Shaping a helical minibinder against an HMA domain

The starting design is an 84-residue minibinder that rests its second and third helices against an HMA domain-containing protein from Nocardiaceae. All structures and outcomes here are computed predictions, untested by experiment.

Target: MPSWSLRVDGLHCRSCVDTVIDEISEIPEVRSVTVELKSGESSVVLVDATEHIADAVVQAALHEGGTFDIVGGPPA

Starting design: SSEEEIVRFFEEVLENLERASVEAAKARDKERLERLMSEIREYLKELDELIKVAEGEFKEEIIELDDPYHSLLRLVKRMKRRLN

Modelled complex:
């Protein structure tokens, strides 16, 4: 089961974390999402899934919940 | 100040959205709940843009507003799901 991390901008609060978890978890292959909220910098999002998911797919899911951008990811 | 007026605007919008969400849920109005989710997302975009340019105490106040807007979005999504 692949597990990888992403750096994500835009998380300012606990409810932002919960939103990110919810939106990425809606991707069918995703089994778990963990977020380490970092004040004043990109947060770390750890994804565990049945298969690796392209950054573009994760970015699209994130944008359903707000202005959350993968650092170094696809342009909006 | 115009910054205080902006913060009060978003606070008032949040209160109105909270009331509208309860009313839509009571009416079991799935379409209205969908429209409310879209509106909340648009306000979140505005808050995020303000965070990029805001400074000092104003920035801190705008950041604090993100939390209840995200909480409401998640609540409305759950209320809509219960109608299925």
């Amino acid at each position: 089961m692949p597990s990888w991390s992403l750096r994500v901008d835009g998380l300012h609060c606990r409810s932002c974390v919960d939103t990110v978890i919810d939106e990425i978890s809606e991707i069918p292959e995703v089994r778990s999402v963990t977020v380490e909220l970092k004040s004043g910098e990109s947060s770390v999002v750890l994804v565990d899934a049945t298969e690796h998911i392209a950054d573009a797919v994760v970015q699209a899911a994130l944008h359903e919940g707000g202005t959350f951008d993968i650092v170094g990811g696809p342009p909006a | 100040s115009s910054e205080e007026e902006i913060v009060r605007f978003f606070e008032e919008v949040l209160e109105n959205l909270e009331r509208a969400s309860v009313e839509a849920a009571k009416a079991r109005d799935k379409e209205r709940l969908e429209r409310l989710m879209s509106e909340i997302r648009e306000y979140l975009k505005e808050l995020d843009e303000l965070i990029k340019v805001a400074e000092g105490e104003f920035k801190e106040e705008i950041i604090e507003l993100d939390d209840p807007y995200h909480s409401l979005l998640r609540l409305v999504k759950r209320m809509k799901r219960r109608l299925n």

The binder's third helix runs along a target helix. D67 and S71 hydrogen-bond to target S15, H70 lies against target S15, C16, T19 and F68, and R74, K77 and R81 form salt bridges with the target's acidic D18, D22, E23 and E26. From the second helix, R41 reaches the backbone of target E64, D48 meets target T67, and I51 rests on target H12. Each trial mutates the working design, the best binder so far.

Consider first I51N/S71H/K77S, which is predicted to worsen binding greatly. The variant has no reliable placement on the target. Serine is too short and lacks the charge to replace K77's salt bridges to target E23 and E26, but the contacts with target H12 and S15 are altered too, so the cause is uncertain.

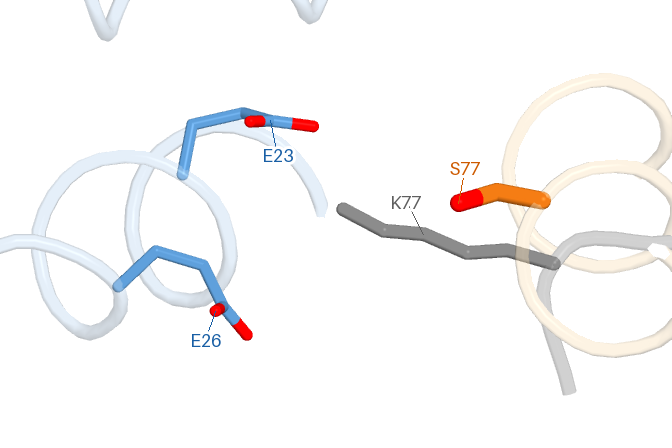
K77S near target E23 and E26, with the old side chain gray, the new one orange and target residues blue. These views use one predicted model apiece and draw its polar contacts as dashes; the text counts only contacts that most of the models share.

Our calculations indicate that I63Y/D66Y is about neutral toward complex formation. Both tyrosines reach from the third helix to cover target H12, and Y66 also lies against target C13 and C16, residues their predecessors only grazed. I51 loses its contact with target H12, however, which may offset the gain. The starting design stays.

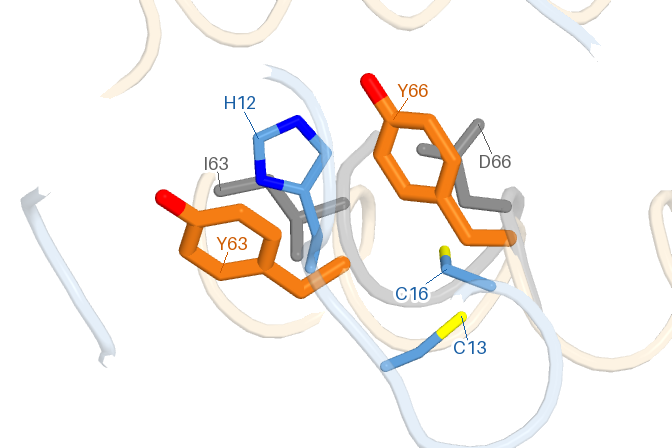
D66Y and I63Y beside target H12, C13 and C16.

If you make D48H/L73A, predicted binding rises sharply. H48 rests on target T67 without the aspartate's hydrogen bonds, A73 gives up a faint touch on target G65, and S71 loses its bond to target S15. These losses do not explain the gain, though removing an acid near an acidic target might help. This becomes the working design.

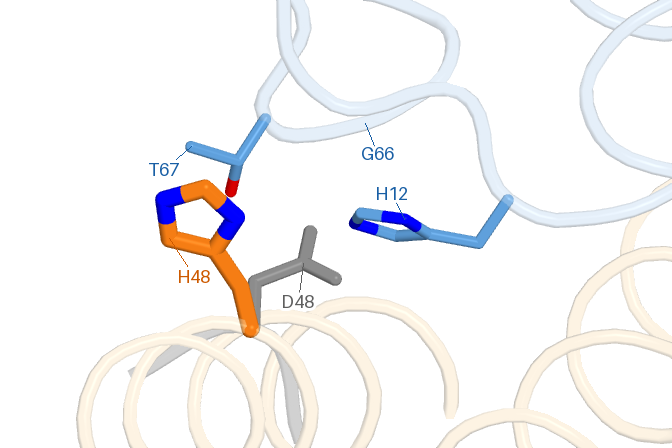
D48H with target H12, G66 and T67.

The combination I51L/P68S/H70E is expected to weaken binding considerably. L51 still meets target H12, and position 68 makes no lasting contact either way. E70 hydrogen-bonds to target T19 but lacks the histidine ring's contact with target F68, while R74 loses its salt bridge to target D18. A carboxylate may be a poor fit for this partly nonpolar patch.

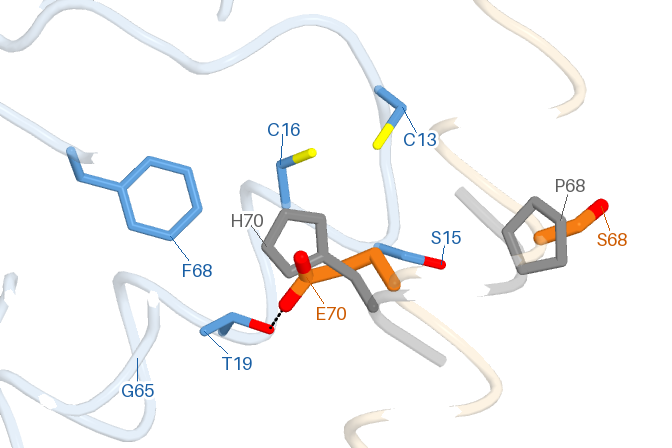
H70E and P68S with target C13, S15, C16, T19, G65 and F68.

By calculation, H48N/K77Y strongly disfavors the complex, and no dependable binding arrangement emerges. The mutations remove both the ring on target T67 and the positive charge that pairs with target E23 and E26. Either loss could be responsible.

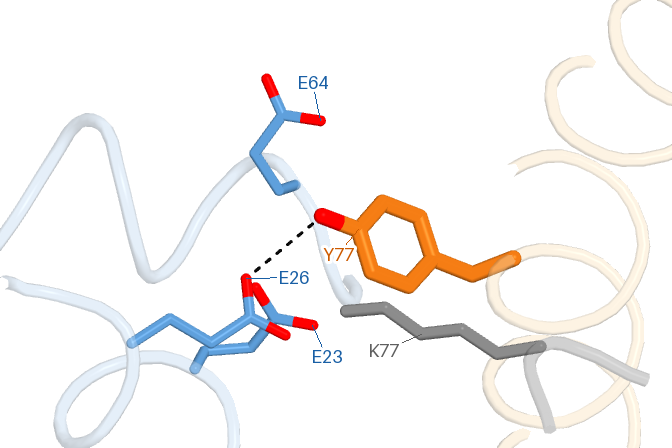
K77Y near target E23, E26 and E64.

Make D66P/R74E, and predicted binding drops steeply, leaving the binder without a settled position. R74 pairs with target D18 and D22, which would be expected to repel a glutamate. Proline could also disturb the third helix where it passes target H12, C13 and C16.

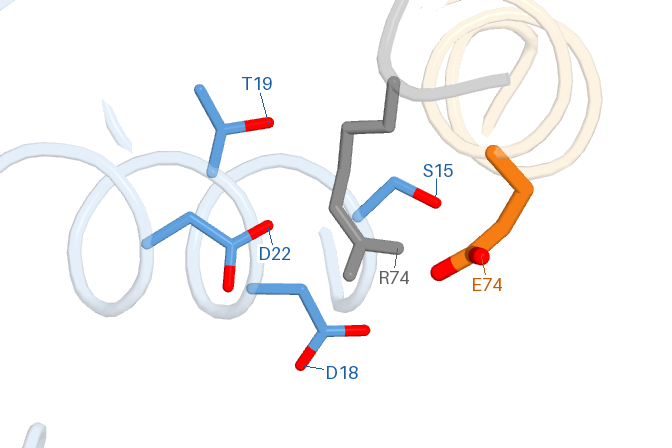
R74E, overlaid on the earlier design's pose, with target S15, D18, T19 and D22.

Now take D67R/R74E, which the calculations rate far worse, again without a trustworthy complex. The charge reversal at 74 recurs, this time with the loss of an aspartate that sits on target C13 and hydrogen-bonds to the backbone and side chain of target S15. Arginine cannot accept hydrogen bonds as that carboxylate does.

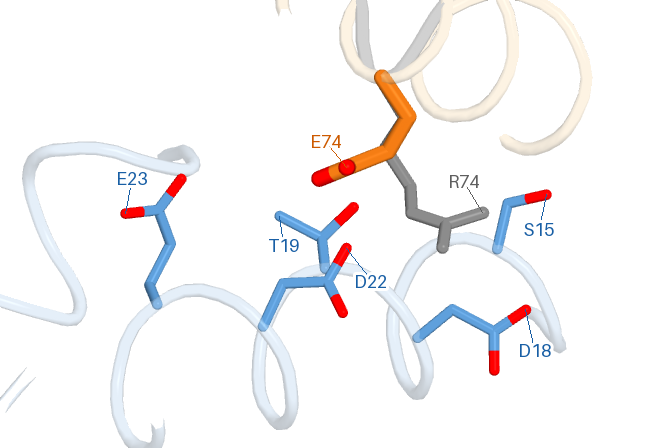
R74E, superimposed on the earlier design's pose, with target S15, D18, T19, D22 and E23.

The modelling indicates that R74W/R81K heavily disfavors binding. K81 preserves the salt bridge to target E26, but W74 merely leans on target D22, giving up the arginine's two charge pairings. New salt bridges from R78 to target D22 and R41 to target E64 do not make up the difference. Bulk seems a poor substitute for charge at 74.

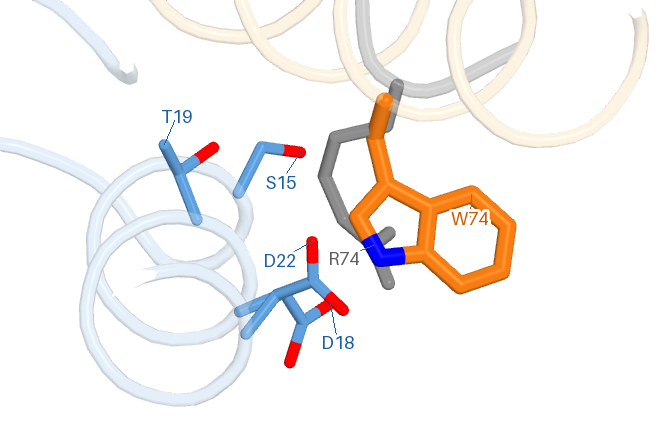
R74W with target S15, D18, T19 and D22.

With K45L/I51Y/D66I, predicted binding goes up. Y51 takes over the contact with target H12, and H70 gains a hydrogen bond to target T19. Like their predecessors, L45 only brushes target T67 and I66 only skims target H12, C13 and C16. An aromatic partner for the histidine or one fewer acid could help, and all three mutations enter the working design.

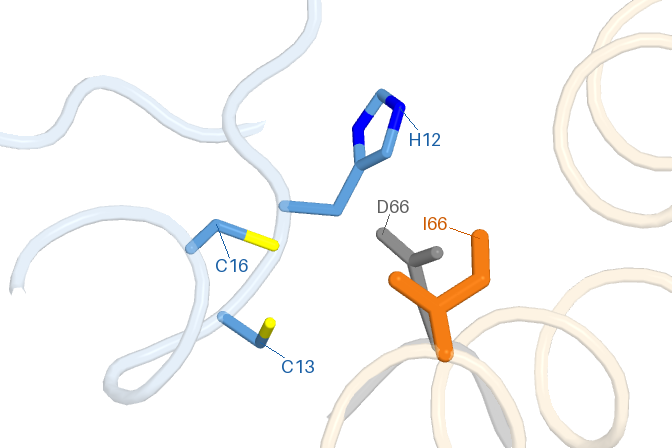
D66I beside target H12, C13 and C16.

Consider R41Q/D67W/R74H, which is computed to impair binding severely and yields no convincing complex. Tryptophan cannot reproduce D67's hydrogen bonds to target S15, and a largely neutral histidine is a weak partner for target D18 and D22. The arginine that bonds to the backbone of target H63 in the working design is replaced as well.

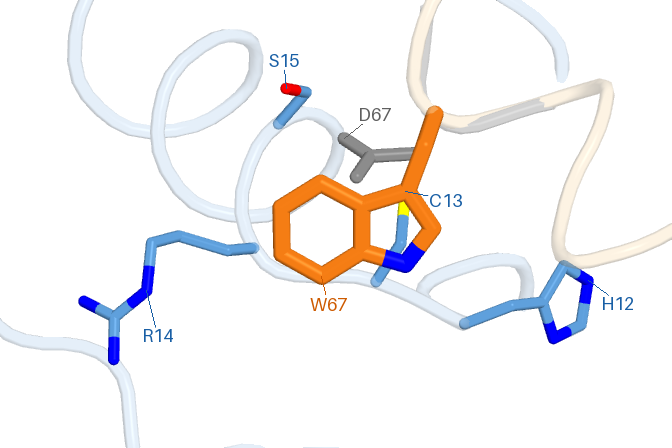
D67W, placed on the earlier design's pose, with target H12, C13, R14 and S15.

Our calculations indicate that L45K/P68A favors complex formation. The restored K45 just grazes target T67, and neither proline nor alanine at 68 holds on to the target, yet Y51 now hydrogen-bonds to target H12. Alanine may let the third helix settle more comfortably, although lysine could contribute too. Both are carried forward.

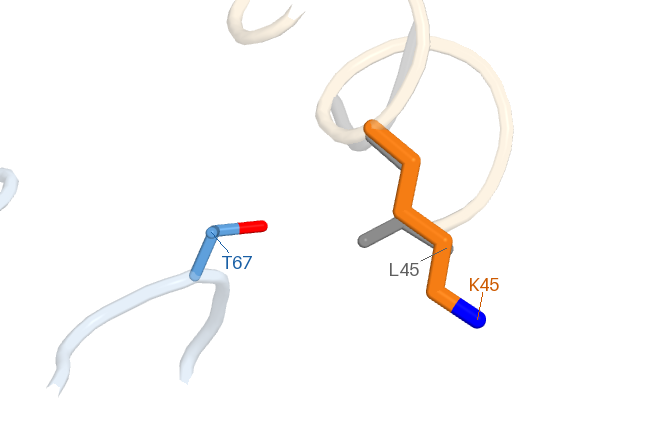
L45K next to target T67.

If you introduce Y51L/R74E, predicted binding falls a long way. L51 keeps touching target H12 but cannot hydrogen-bond to it. E74 bonds to target T19, yet forfeits both salt bridges and sits close to the like charge of target D22. That repulsion would fit the earlier results with this mutation.

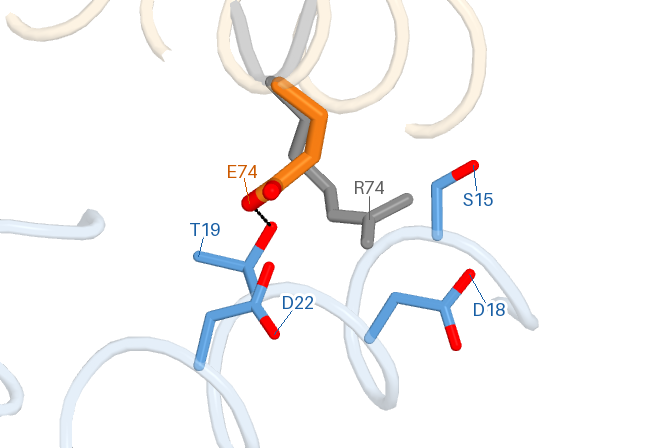
R74E with target S15, D18, T19 and D22.

The pair Y51H/R81H is predicted to worsen binding. H51 stays against target H12 without the tyrosine's hydrogen bond, and H81 scarcely reaches target E26, so that salt bridge disappears. Position 81 may need a long, charged side chain.

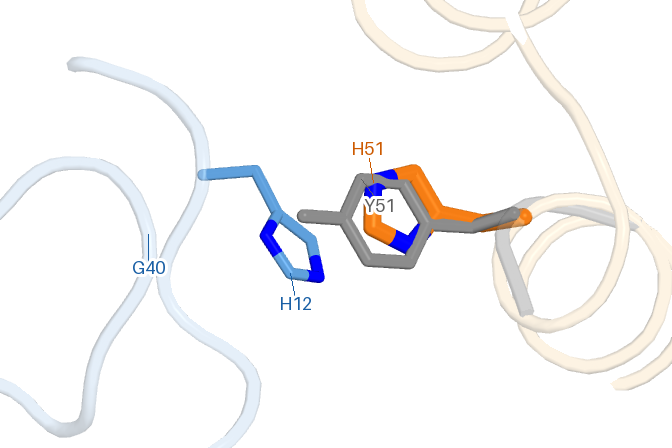
Y51H with target H12 and G40.

Computationally, S71Y/R74H is strongly unfavorable. Y71, like the serine, hardly meets target S15. H74 touches target D18 and hydrogen-bonds to target D22 and the backbone of target T19, but forms no salt bridges, and R81 loses its own to target E26. Hydrogen bonds apparently cannot stand in for the arginine's charge.

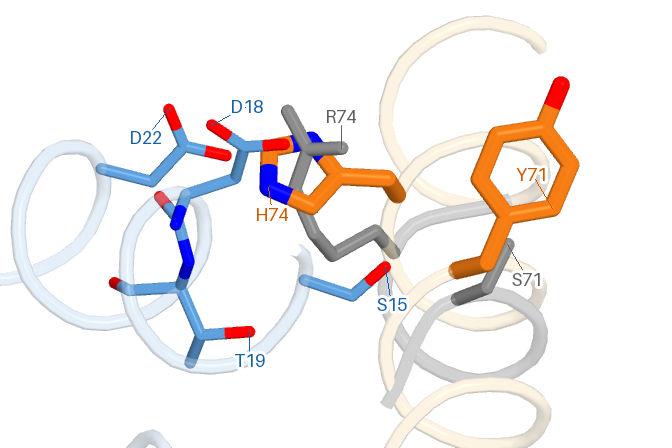
R74H and S71Y with target S15, D18, T19 and D22.

Make I66M/K77A, and predicted binding goes down. M66 gains a firmer contact with target H12, but A77 cannot reach target E23 or E26, and R81 also lets go of target E26. The lost charge pairs probably outweigh the added packing.

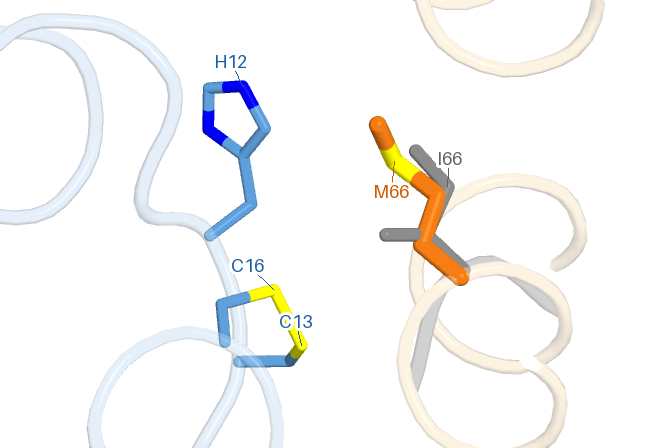
I66M beside target H12, C13 and C16.

Next consider R41Q/Y51L, which is expected to leave binding much as it is. Q41 drops the hydrogen bond to the backbone of target E64 and only brushes that loopward end of the site, at target E64, G65 and G66. L51 still covers target H12, while the bonds from position 51 to that histidine and from H70 to target T19 vanish. These bonds seem dispensable, which points to R74E as the likelier cause of the drop with Y51L/R74E. The working design is unchanged.

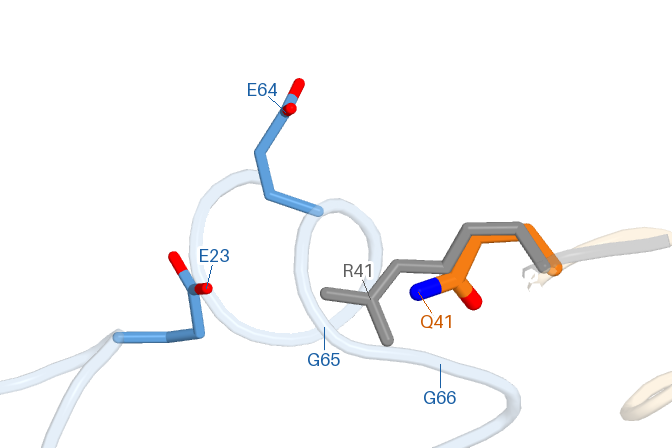
R41Q with target E23, E64, G65 and G66.

Our calculations find R41Q/Y51F roughly neutral as well, and it is not adopted. Phenylalanine keeps a ring on target H12 without the hydroxyl, and the same hydrogen bonds are lost. Covering the histidine appears to matter more than bonding to it.

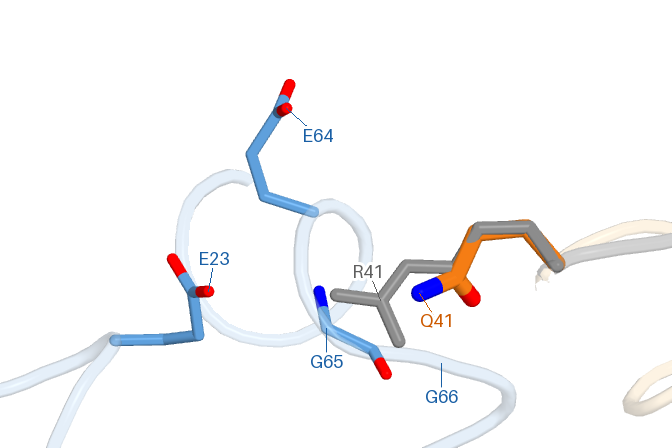
R41Q near target E23, E64, G65 and G66.

If you make D67E/S71T, predicted binding falls sharply. E67 still touches target C13 and bonds to target S15, and T71 adds a bond to that serine. Only a hydrogen bond from the binder's backbone at 67 to target S15 is lost. The contacts hardly explain so large a drop, though the bigger side chains may push the helices apart.

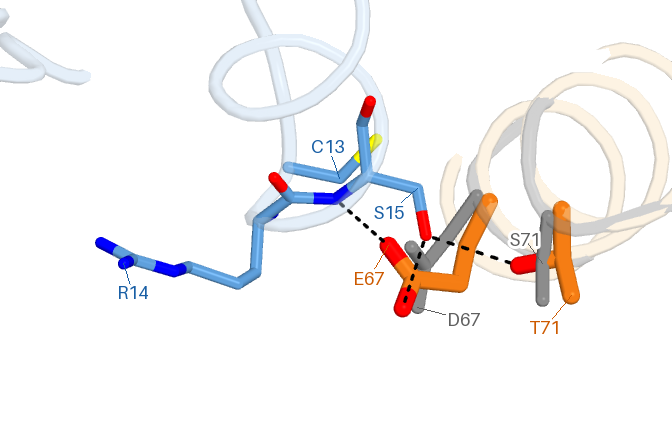
D67E and S71T with target C13, R14 and S15.

Take Y69F/K77E, which is predicted to weaken binding greatly. Position 69 has no steady contact before or after, whereas E77 trades salt bridges with target E23 and E26 for a like charge near E26. Repulsion is the probable cause, and new bonds from R41 to target H63 and E64 do not compensate.

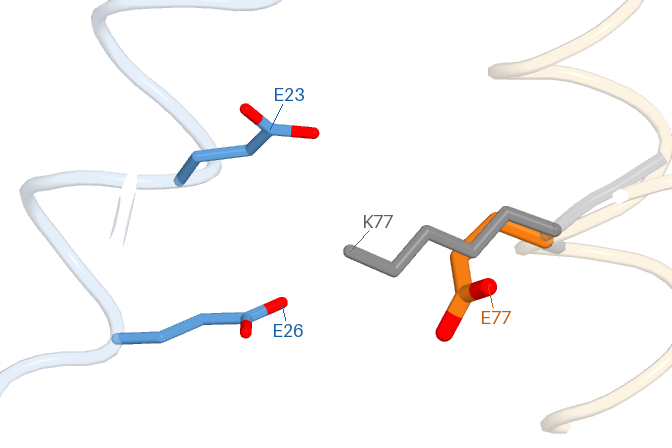
K77E near target E23 and E26.

The best design overall carries D48H/I51Y/D66I/P68A/L73A. It has a confidently modelled interface and is predicted to bind far better than the starting design.

Final design: SSEEEIVRFFEEVLENLERASVEAAKARDKERLERLMSEIREYLKELHELYKVAEGEFKEEIIELIDAYHSLARLVKRMKRRLN

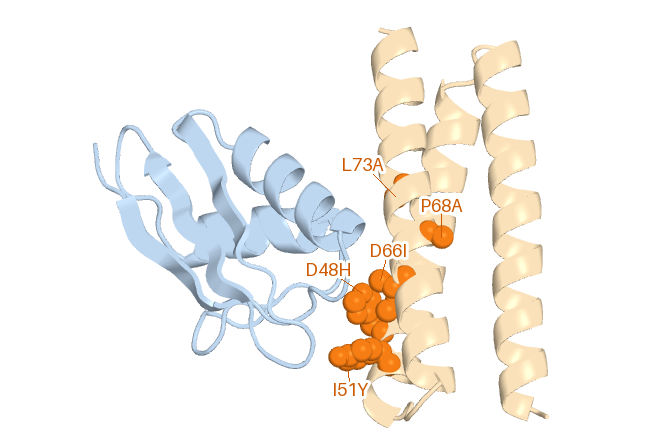
The final complex, with the target pale blue, the binder pale orange and side chains that differ from the start as orange spheres.

The predictions favor a row of positive charges facing the target's acidic helix: arginine at binder position 74 for target D18 and D22, lysine at 77 for target E23 and E26, and a long basic residue at 81 for target E26. Every variant that removes one of these charges fares worse, though always alongside other mutations. They also favor the short D67 at target C13 and S15, a small S71 nearby, and the H70 ring against target C16, T19 and F68.

Around this core, the predictions favor H48 on target T67, together with A73, and tyrosine or another sizeable hydrophobic residue at 51 over target H12. I66 and A68 accompany gains with little direct contact, while R41 appears replaceable. The changes to avoid are acids at 70, 74 or 77, uncharged replacements in the basic row, and extra bulk beside target S15.